# Antibody mutations against a DUF6894 family protein

The target was a DUF6894 family protein from Methylobacterium planeticum.

Target sequence: MPRYYFDLYAGGRTIRDDCGTELPDLKQAGERAIGALADHAQASSPNAPFAGSVTVRDADGGKLMTADMLLRSERRQA

Starting antibody Fv, numbered sequentially along each chain: VH: QVQLVQSGAEVKKPGASVKVSCKASGYTFTDHSVHWVRQAPGQGLEYMGWIRPKDGETNYAQKFQGRVTMTRDTSISTVYMEVRRLRSDDTAVYYCATATARPKVWGQGTLVTVSS VL: DIVMTQSPSSLSASVGDRVTITCRASQNIYSALHWYQHEPGKAPKLLIYAASNLAGGVTSRFSGSGSGTDFTLTISTLQPEDFATYYCLQMYEFPYTFGGGTKVDIK

Every structure and binding outcome here was computed rather than measured.

## Light p.Ala32Val

Per the model, light p.Ala32Val probably impaired recognition severely. In CDR-L1, Ala32 had grazed target Leu26 and Leu64, but the candidate could not be placed confidently. The branched valine may have needed more room than was available.

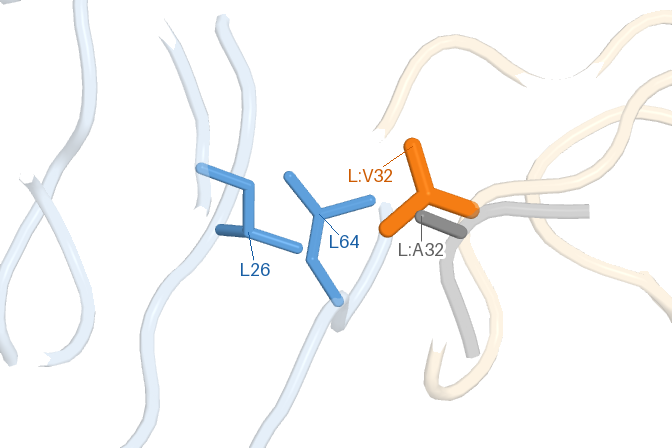
Light p.Ala32Val beside target Leu26 and Leu64, with the old side chain gray, the new one orange and target residues blue. These views use one predicted model apiece and draw its polar contacts as dashes; the text goes by what most predictions agree on, which may be fewer bonds.

## Heavy p.Lys104Arg, light p.Tyr30Leu and light p.Phe94Gly

With these mutations, predicted binding deteriorated sharply versus the parent. Light Tyr30 had rested against target Met65, while heavy Lys104 and light Phe94 had skimmed target Asp60 and Asp25, respectively. No reliable pose emerged, and the mutations' effects could not be separated.

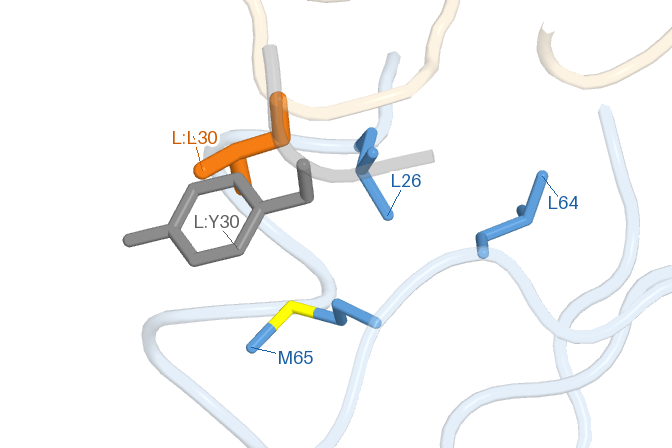
Light p.Tyr30Leu with target Leu26, Leu64 and Met65.

## Light p.Phe94Lys

The modelled interface for light p.Phe94Lys was likely worse than the parent's. Phenylalanine in CDR-L3 had brushed target Asp25; lysine brushed both Pro24 and Asp25 but formed no salt bridge. A nearby opposite charge apparently did not compensate for the lost ring.

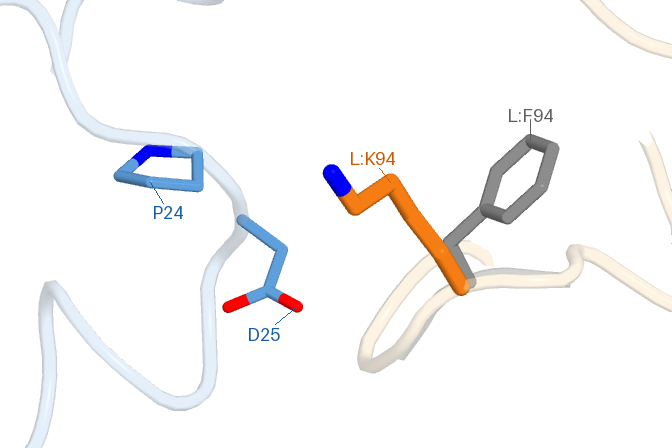
Light p.Phe94Lys with target Pro24 and Asp25.

## Heavy p.Ala101Phe

With heavy p.Ala101Phe, affinity was expected to fall steeply. The small CDR-H3 alanine had fitted against target Asp58, whereas phenylalanine left the pose uncertain, suggesting that a ring was hard to accommodate here.

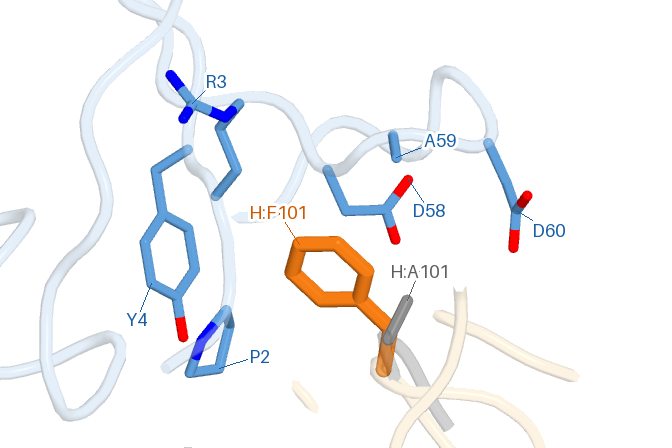
Heavy p.Ala101Phe with target Pro2, Arg3, Tyr4 and Asp58 to Asp60.

## Heavy p.Thr100Gly, heavy p.Ala101Phe and light p.Ser31Phe

Per the model, this combination probably weakened recognition. Heavy Gly100 lost threonine's contact with target Pro2, while heavy Phe101 now reached target Pro2, Tyr4, Asp58 and Leu64. Light Phe31 kept serine's packing and backbone hydrogen bond with target Leu64. Glycine may have made room for the neighboring ring, though no candidate isolated that effect.

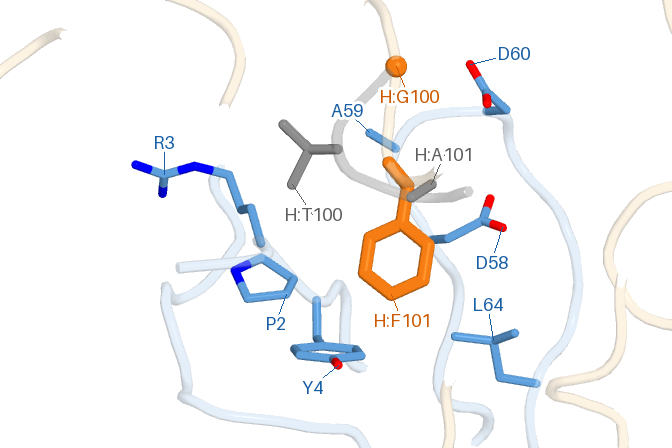
Heavy p.Ala101Phe and p.Thr100Gly with target Pro2, Arg3, Tyr4, Asp58 to Asp60 and Leu64.

## Heavy p.Arg52Tyr, light p.Tyr30Phe and light p.Ala50Gly

Predicted binding for this candidate dropped far below the parent's, and its placement was unreliable. Heavy Arg52 had touched target Met1 and formed a salt bridge with Glu22, which neutral tyrosine could not replace. Light Tyr30 and Ala50 had met target Met65 and Gly62, so their mutations may also have contributed.

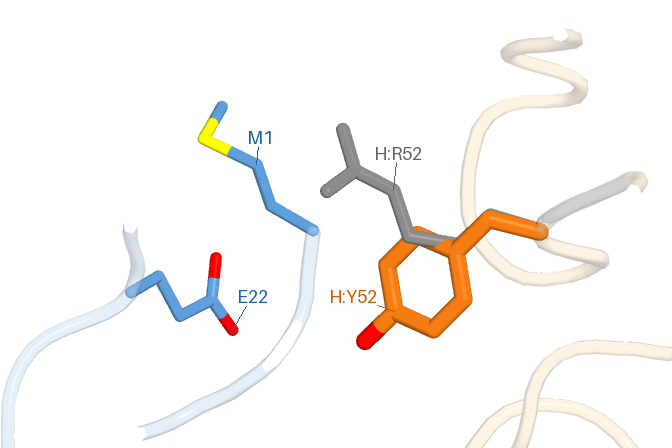
Heavy p.Arg52Tyr, overlaid on the parent's pose, with target Met1 and Glu22.

## Heavy p.Thr100Trp

The computed interface for heavy p.Thr100Trp was likely poorer than the parent's. Tryptophan traded threonine's contact with target Pro2 for Arg3, Glu22 and Ala59, and hydrogen bonds appeared elsewhere. These extra contacts did not explain the decline.

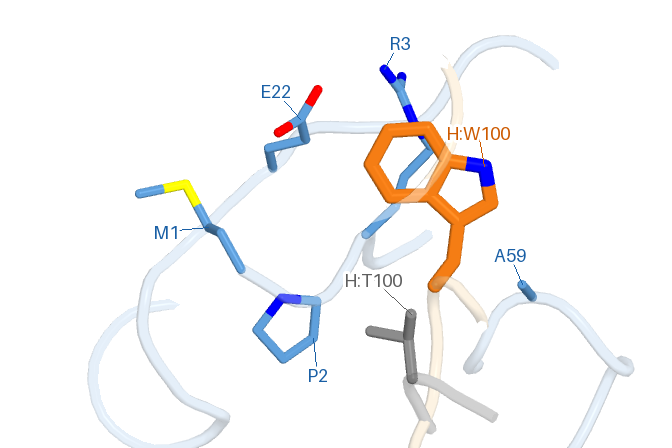
Heavy p.Thr100Trp with target Met1, Pro2, Arg3, Glu22 and Ala59.

## Heavy p.Ala101Pro, light p.Asn53Asp and light p.Tyr92Asn

With these mutations, predicted affinity decreased greatly, and no dependable pose remained. Light Tyr92 had lain against target Leu26 and Lys27, bonding backbone to backbone with both. Heavy Ala101 had met target Asp58, and light Asn53 had grazed Gly62. Losing the tyrosine ring was only one possible cause.

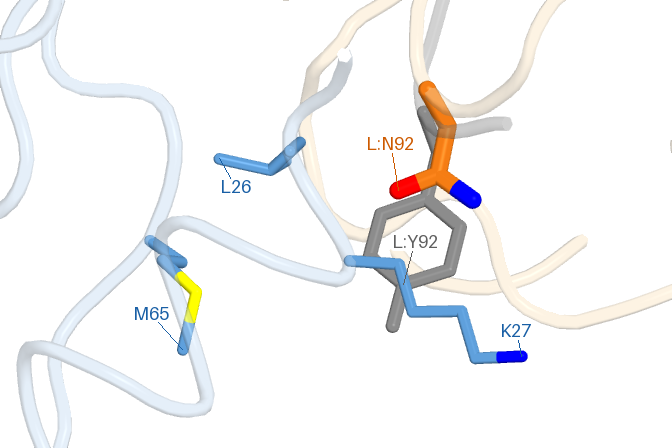
Light p.Tyr92Asn with target Leu26, Lys27 and Met65.

## Heavy p.Trp50Met, heavy p.Arg52Lys and light p.Ser31Leu

Per the model, these mutations probably enhanced recognition. In CDR-H2, Trp50 had only skimmed target Met1, whereas flexible Met50 settled against Met1, Pro2 and Pro24, all suitable nonpolar partners. Heavy Lys52 preserved the salt bridge to target Glu22. Light Leu31 kept the backbone bond to target Leu64 and extended its packing to Lys63.

Heavy Ser33 and Glu57 also engaged target Met1, while heavy Thr100 lost contact with Pro2. No single mutation could be credited, and all three were carried into the new parent.

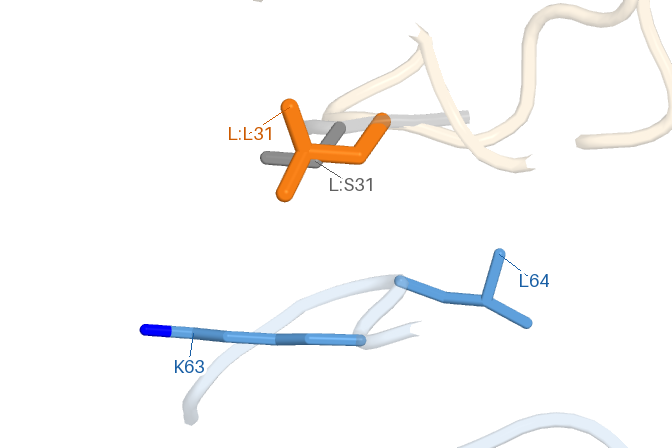
Light p.Ser31Leu with target Lys63 and Leu64.

## Light p.Leu31Asn

Predicted binding held roughly steady with light p.Leu31Asn. Asparagine exchanged packing against target Lys63 for a hydrogen bond to its backbone and retained the Leu64 contacts. This position seemed tolerant, perhaps because its bond to Leu64 used the main chain. The parent kept leucine.

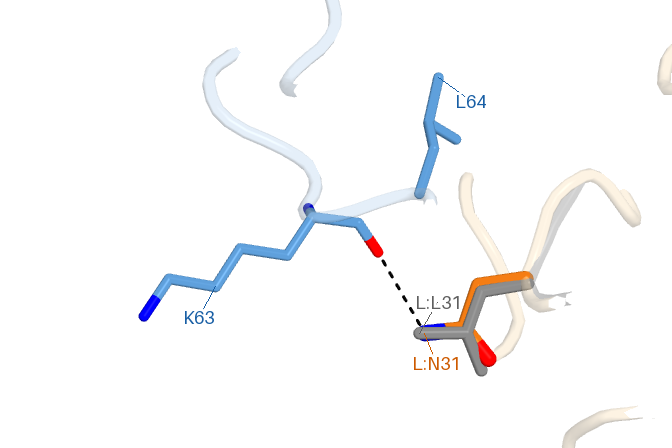
Light p.Leu31Asn with target Lys63 and Leu64.

## Light p.Tyr49Asp

The modelled interface for light p.Tyr49Asp was likely much worse than the parent's. This framework tyrosine had covered target Asp60 and Gly62 and hydrogen-bonded to the Asp60 backbone. Aspartate lost those contacts and put negative charge near target Asp58 and Asp60, plausibly adding repulsion.

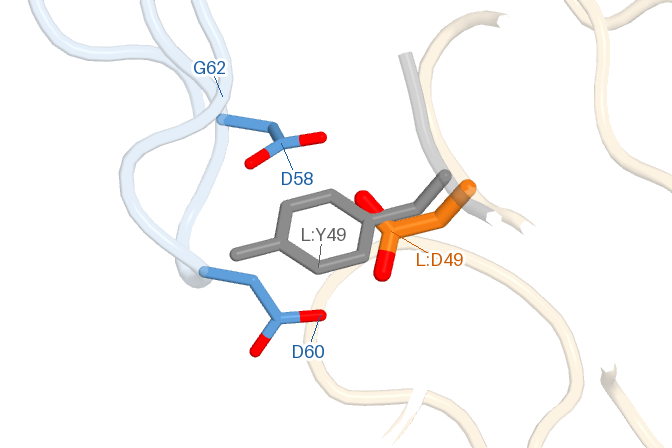
Light p.Tyr49Asp with target Asp58, Asp60 and Gly62.

## Heavy p.Lys104Glu

With heavy p.Lys104Glu, affinity was expected to increase. The CDR-H3 lysine had made only glancing contact with target Asp60, and glutamate placed a like charge near it. That would ordinarily be unfavorable, so the contacts did not explain the gain. This candidate became the parent.

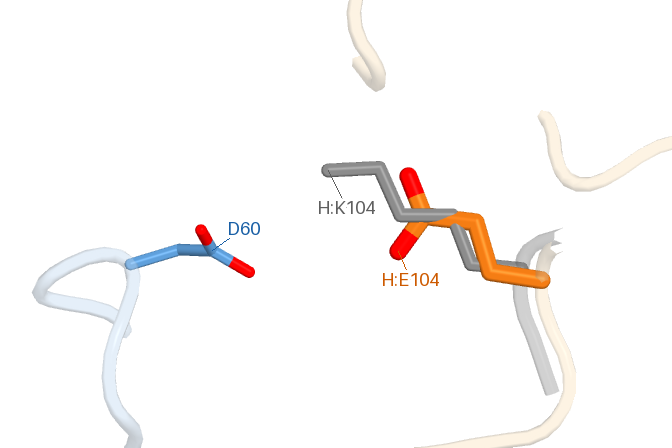
Heavy p.Lys104Glu with target Asp60.

## Heavy p.Ser33Arg, light p.Phe94His and light p.Tyr96Phe

Per the model, this combination probably impaired recognition substantially. Heavy Arg33 kept serine's contacts with target Met1 and added a salt bridge to Glu22. Light His94 retained the target Asp25 contacts and bonded to the Pro24 backbone, while light Phe96, lacking a hydroxyl, lost its own Pro24 bond and leaned on Asp25.

Heavy Met50 also lost target Pro24, and heavy Thr100 lost a backbone bond that the parent made to target Arg3. These losses may have outweighed the gains.

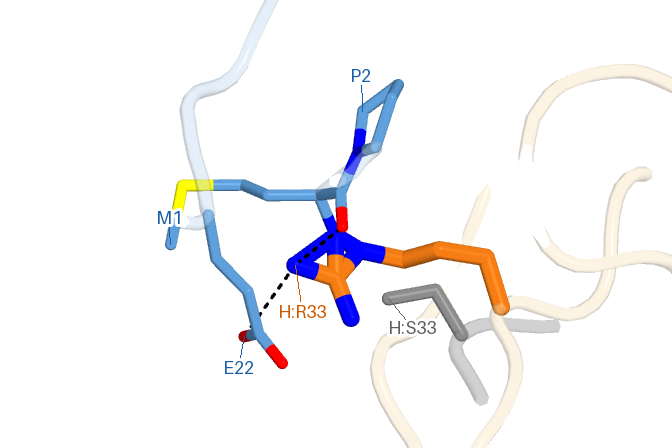
Heavy p.Ser33Arg with target Met1, Pro2 and Glu22.

## Light p.Asn53Leu

Predicted binding deteriorated markedly with light p.Asn53Leu. Both CDR-L2 side chains merely grazed target Gly62, although light Leu31 lost its contact with target Lys63. So small a change did little to explain the drop.

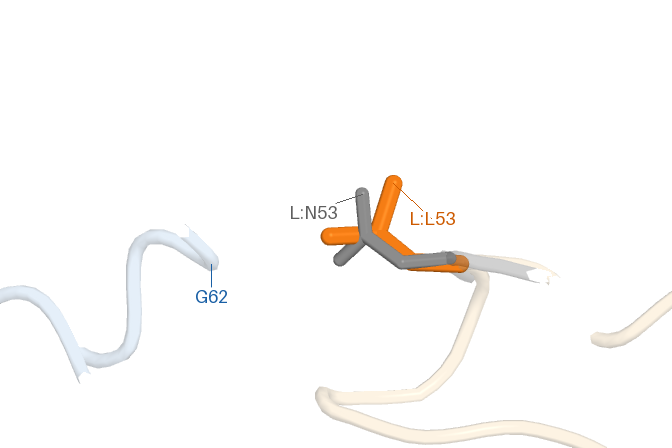
Light p.Asn53Leu with target Gly62.

## Heavy p.Ala101Pro

The computed interface for heavy p.Ala101Pro was likely far weaker than the parent's. Proline still met target Asp58, but neighboring heavy Thr100 lost its backbone bond to target Arg3. Proline restricts the main chain and may have bent CDR-H3 out of alignment.

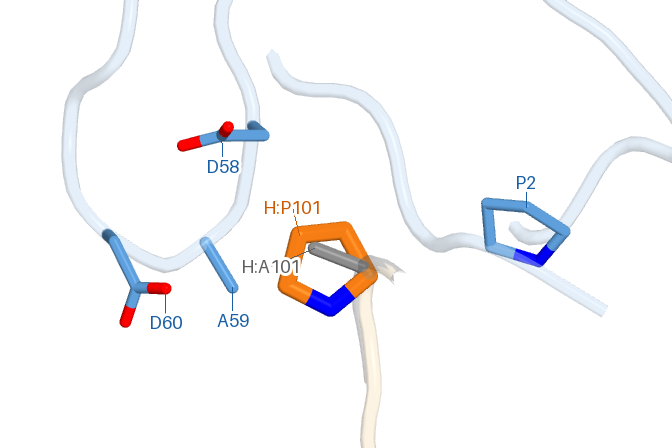
Heavy p.Ala101Pro with target Pro2, Asp58, Ala59 and Asp60.

## Heavy p.Ser33Met, light p.Tyr92Asp and light p.Tyr96Gln

With these mutations, affinity was predicted to fall sharply, and the complex could not be modelled with confidence. Heavy Ser33 had hydrogen-bonded to target Met1, light Tyr92 to Leu26 and Lys27, and light Tyr96 to Pro24. With all three altered together, the cause remained unresolved.

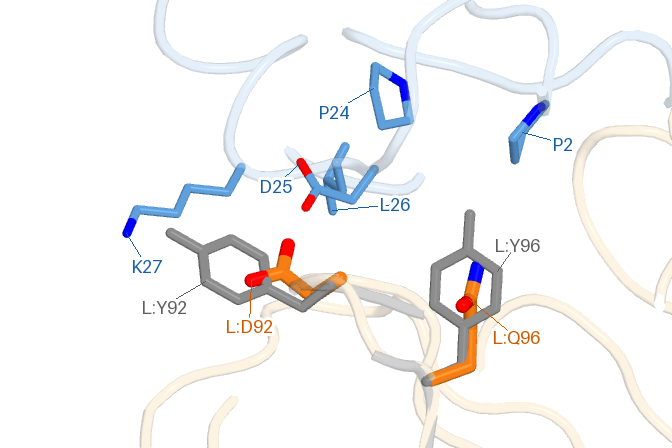
Light p.Tyr92Asp and p.Tyr96Gln, overlaid on the parent's pose, with target Pro2 and Pro24 to Lys27.

## Light p.Met91Ile

Per the model, light p.Met91Ile probably did great harm to recognition. The CDR-L3 methionine had bonded backbone to backbone with target Leu26; isoleucine only brushed Tyr4, Asp25, Leu26 and Leu64. Heavy Thr100 and Ala101 also lost target Arg3 and Asp58, suggesting that branching near the backbone disturbed both loops.

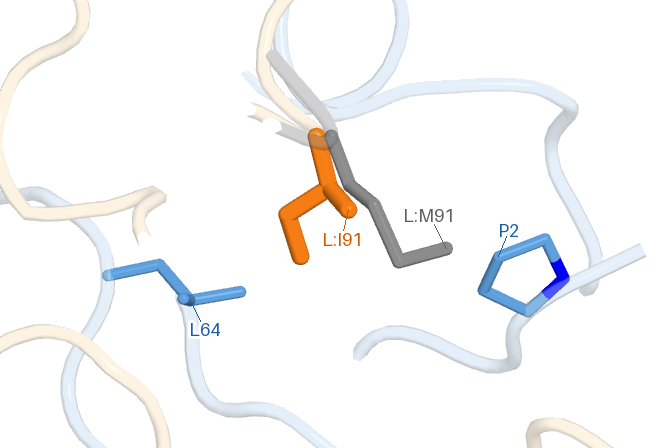
Light p.Met91Ile with target Pro2 and Leu64.

## The final design

The best design carried heavy p.Trp50Met, p.Arg52Lys and p.Lys104Glu with light p.Ser31Leu. It was predicted to bind far better than the starting antibody, with a confidently modelled interface.

Final sequence: VH: QVQLVQSGAEVKKPGASVKVSCKASGYTFTDHSVHWVRQAPGQGLEYMGMIKPKDGETNYAQKFQGRVTMTRDTSISTVYMEVRRLRSDDTAVYYCATATARPEVWGQGTLVTVSS VL: DIVMTQSPSSLSASVGDRVTITCRASQNIYLALHWYQHEPGKAPKLLIYAASNLAGGVTSRFSGSGSGTDFTLTISTLQPEDFATYYCLQMYEFPYTFGGGTKVDIK

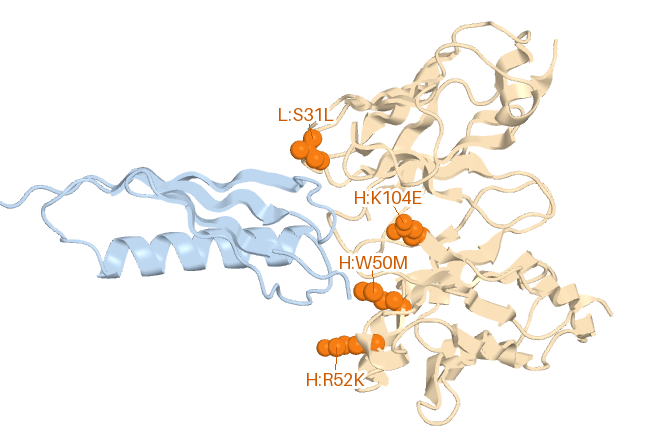
The final complex, with the target pale blue, the antibody pale orange and side chains differing from the start as orange spheres.

## What the predictions favored

Around target Met1, Pro2 and Pro24, the predictions favored small, polar heavy Ser33 and flexible, nonpolar Met50, with a positive charge at heavy 52 for target Glu22. In CDR-H3, they favored modestly sized Thr100 and Ala101, with the Thr100 backbone bonded to target Arg3. Heavy Arg102, never mutated, formed salt bridges with target Asp58 and Asp60.

Along target Pro24 to Lys27, the preferred light chain offered unbranched Met91 and aromatic Tyr92, Phe94 and Tyr96, all making hydrogen bonds that involved the backbone, while Glu93 paired with Lys27. Along target Asp60 to Met65, it offered aromatic Tyr30 and Tyr49, small Ala32 and Ala50, and polar Asn53, with either leucine or asparagine at 31.

The predictions disfavored added bulk at light 32 or heavy 100 and 101, proline at heavy 101, isoleucine at light 91, leucine at light 53, lysine at light 94 and aspartate at light 49. Charge had to be judged position by position, since glutamate was favored at heavy 104 despite lying near target Asp60.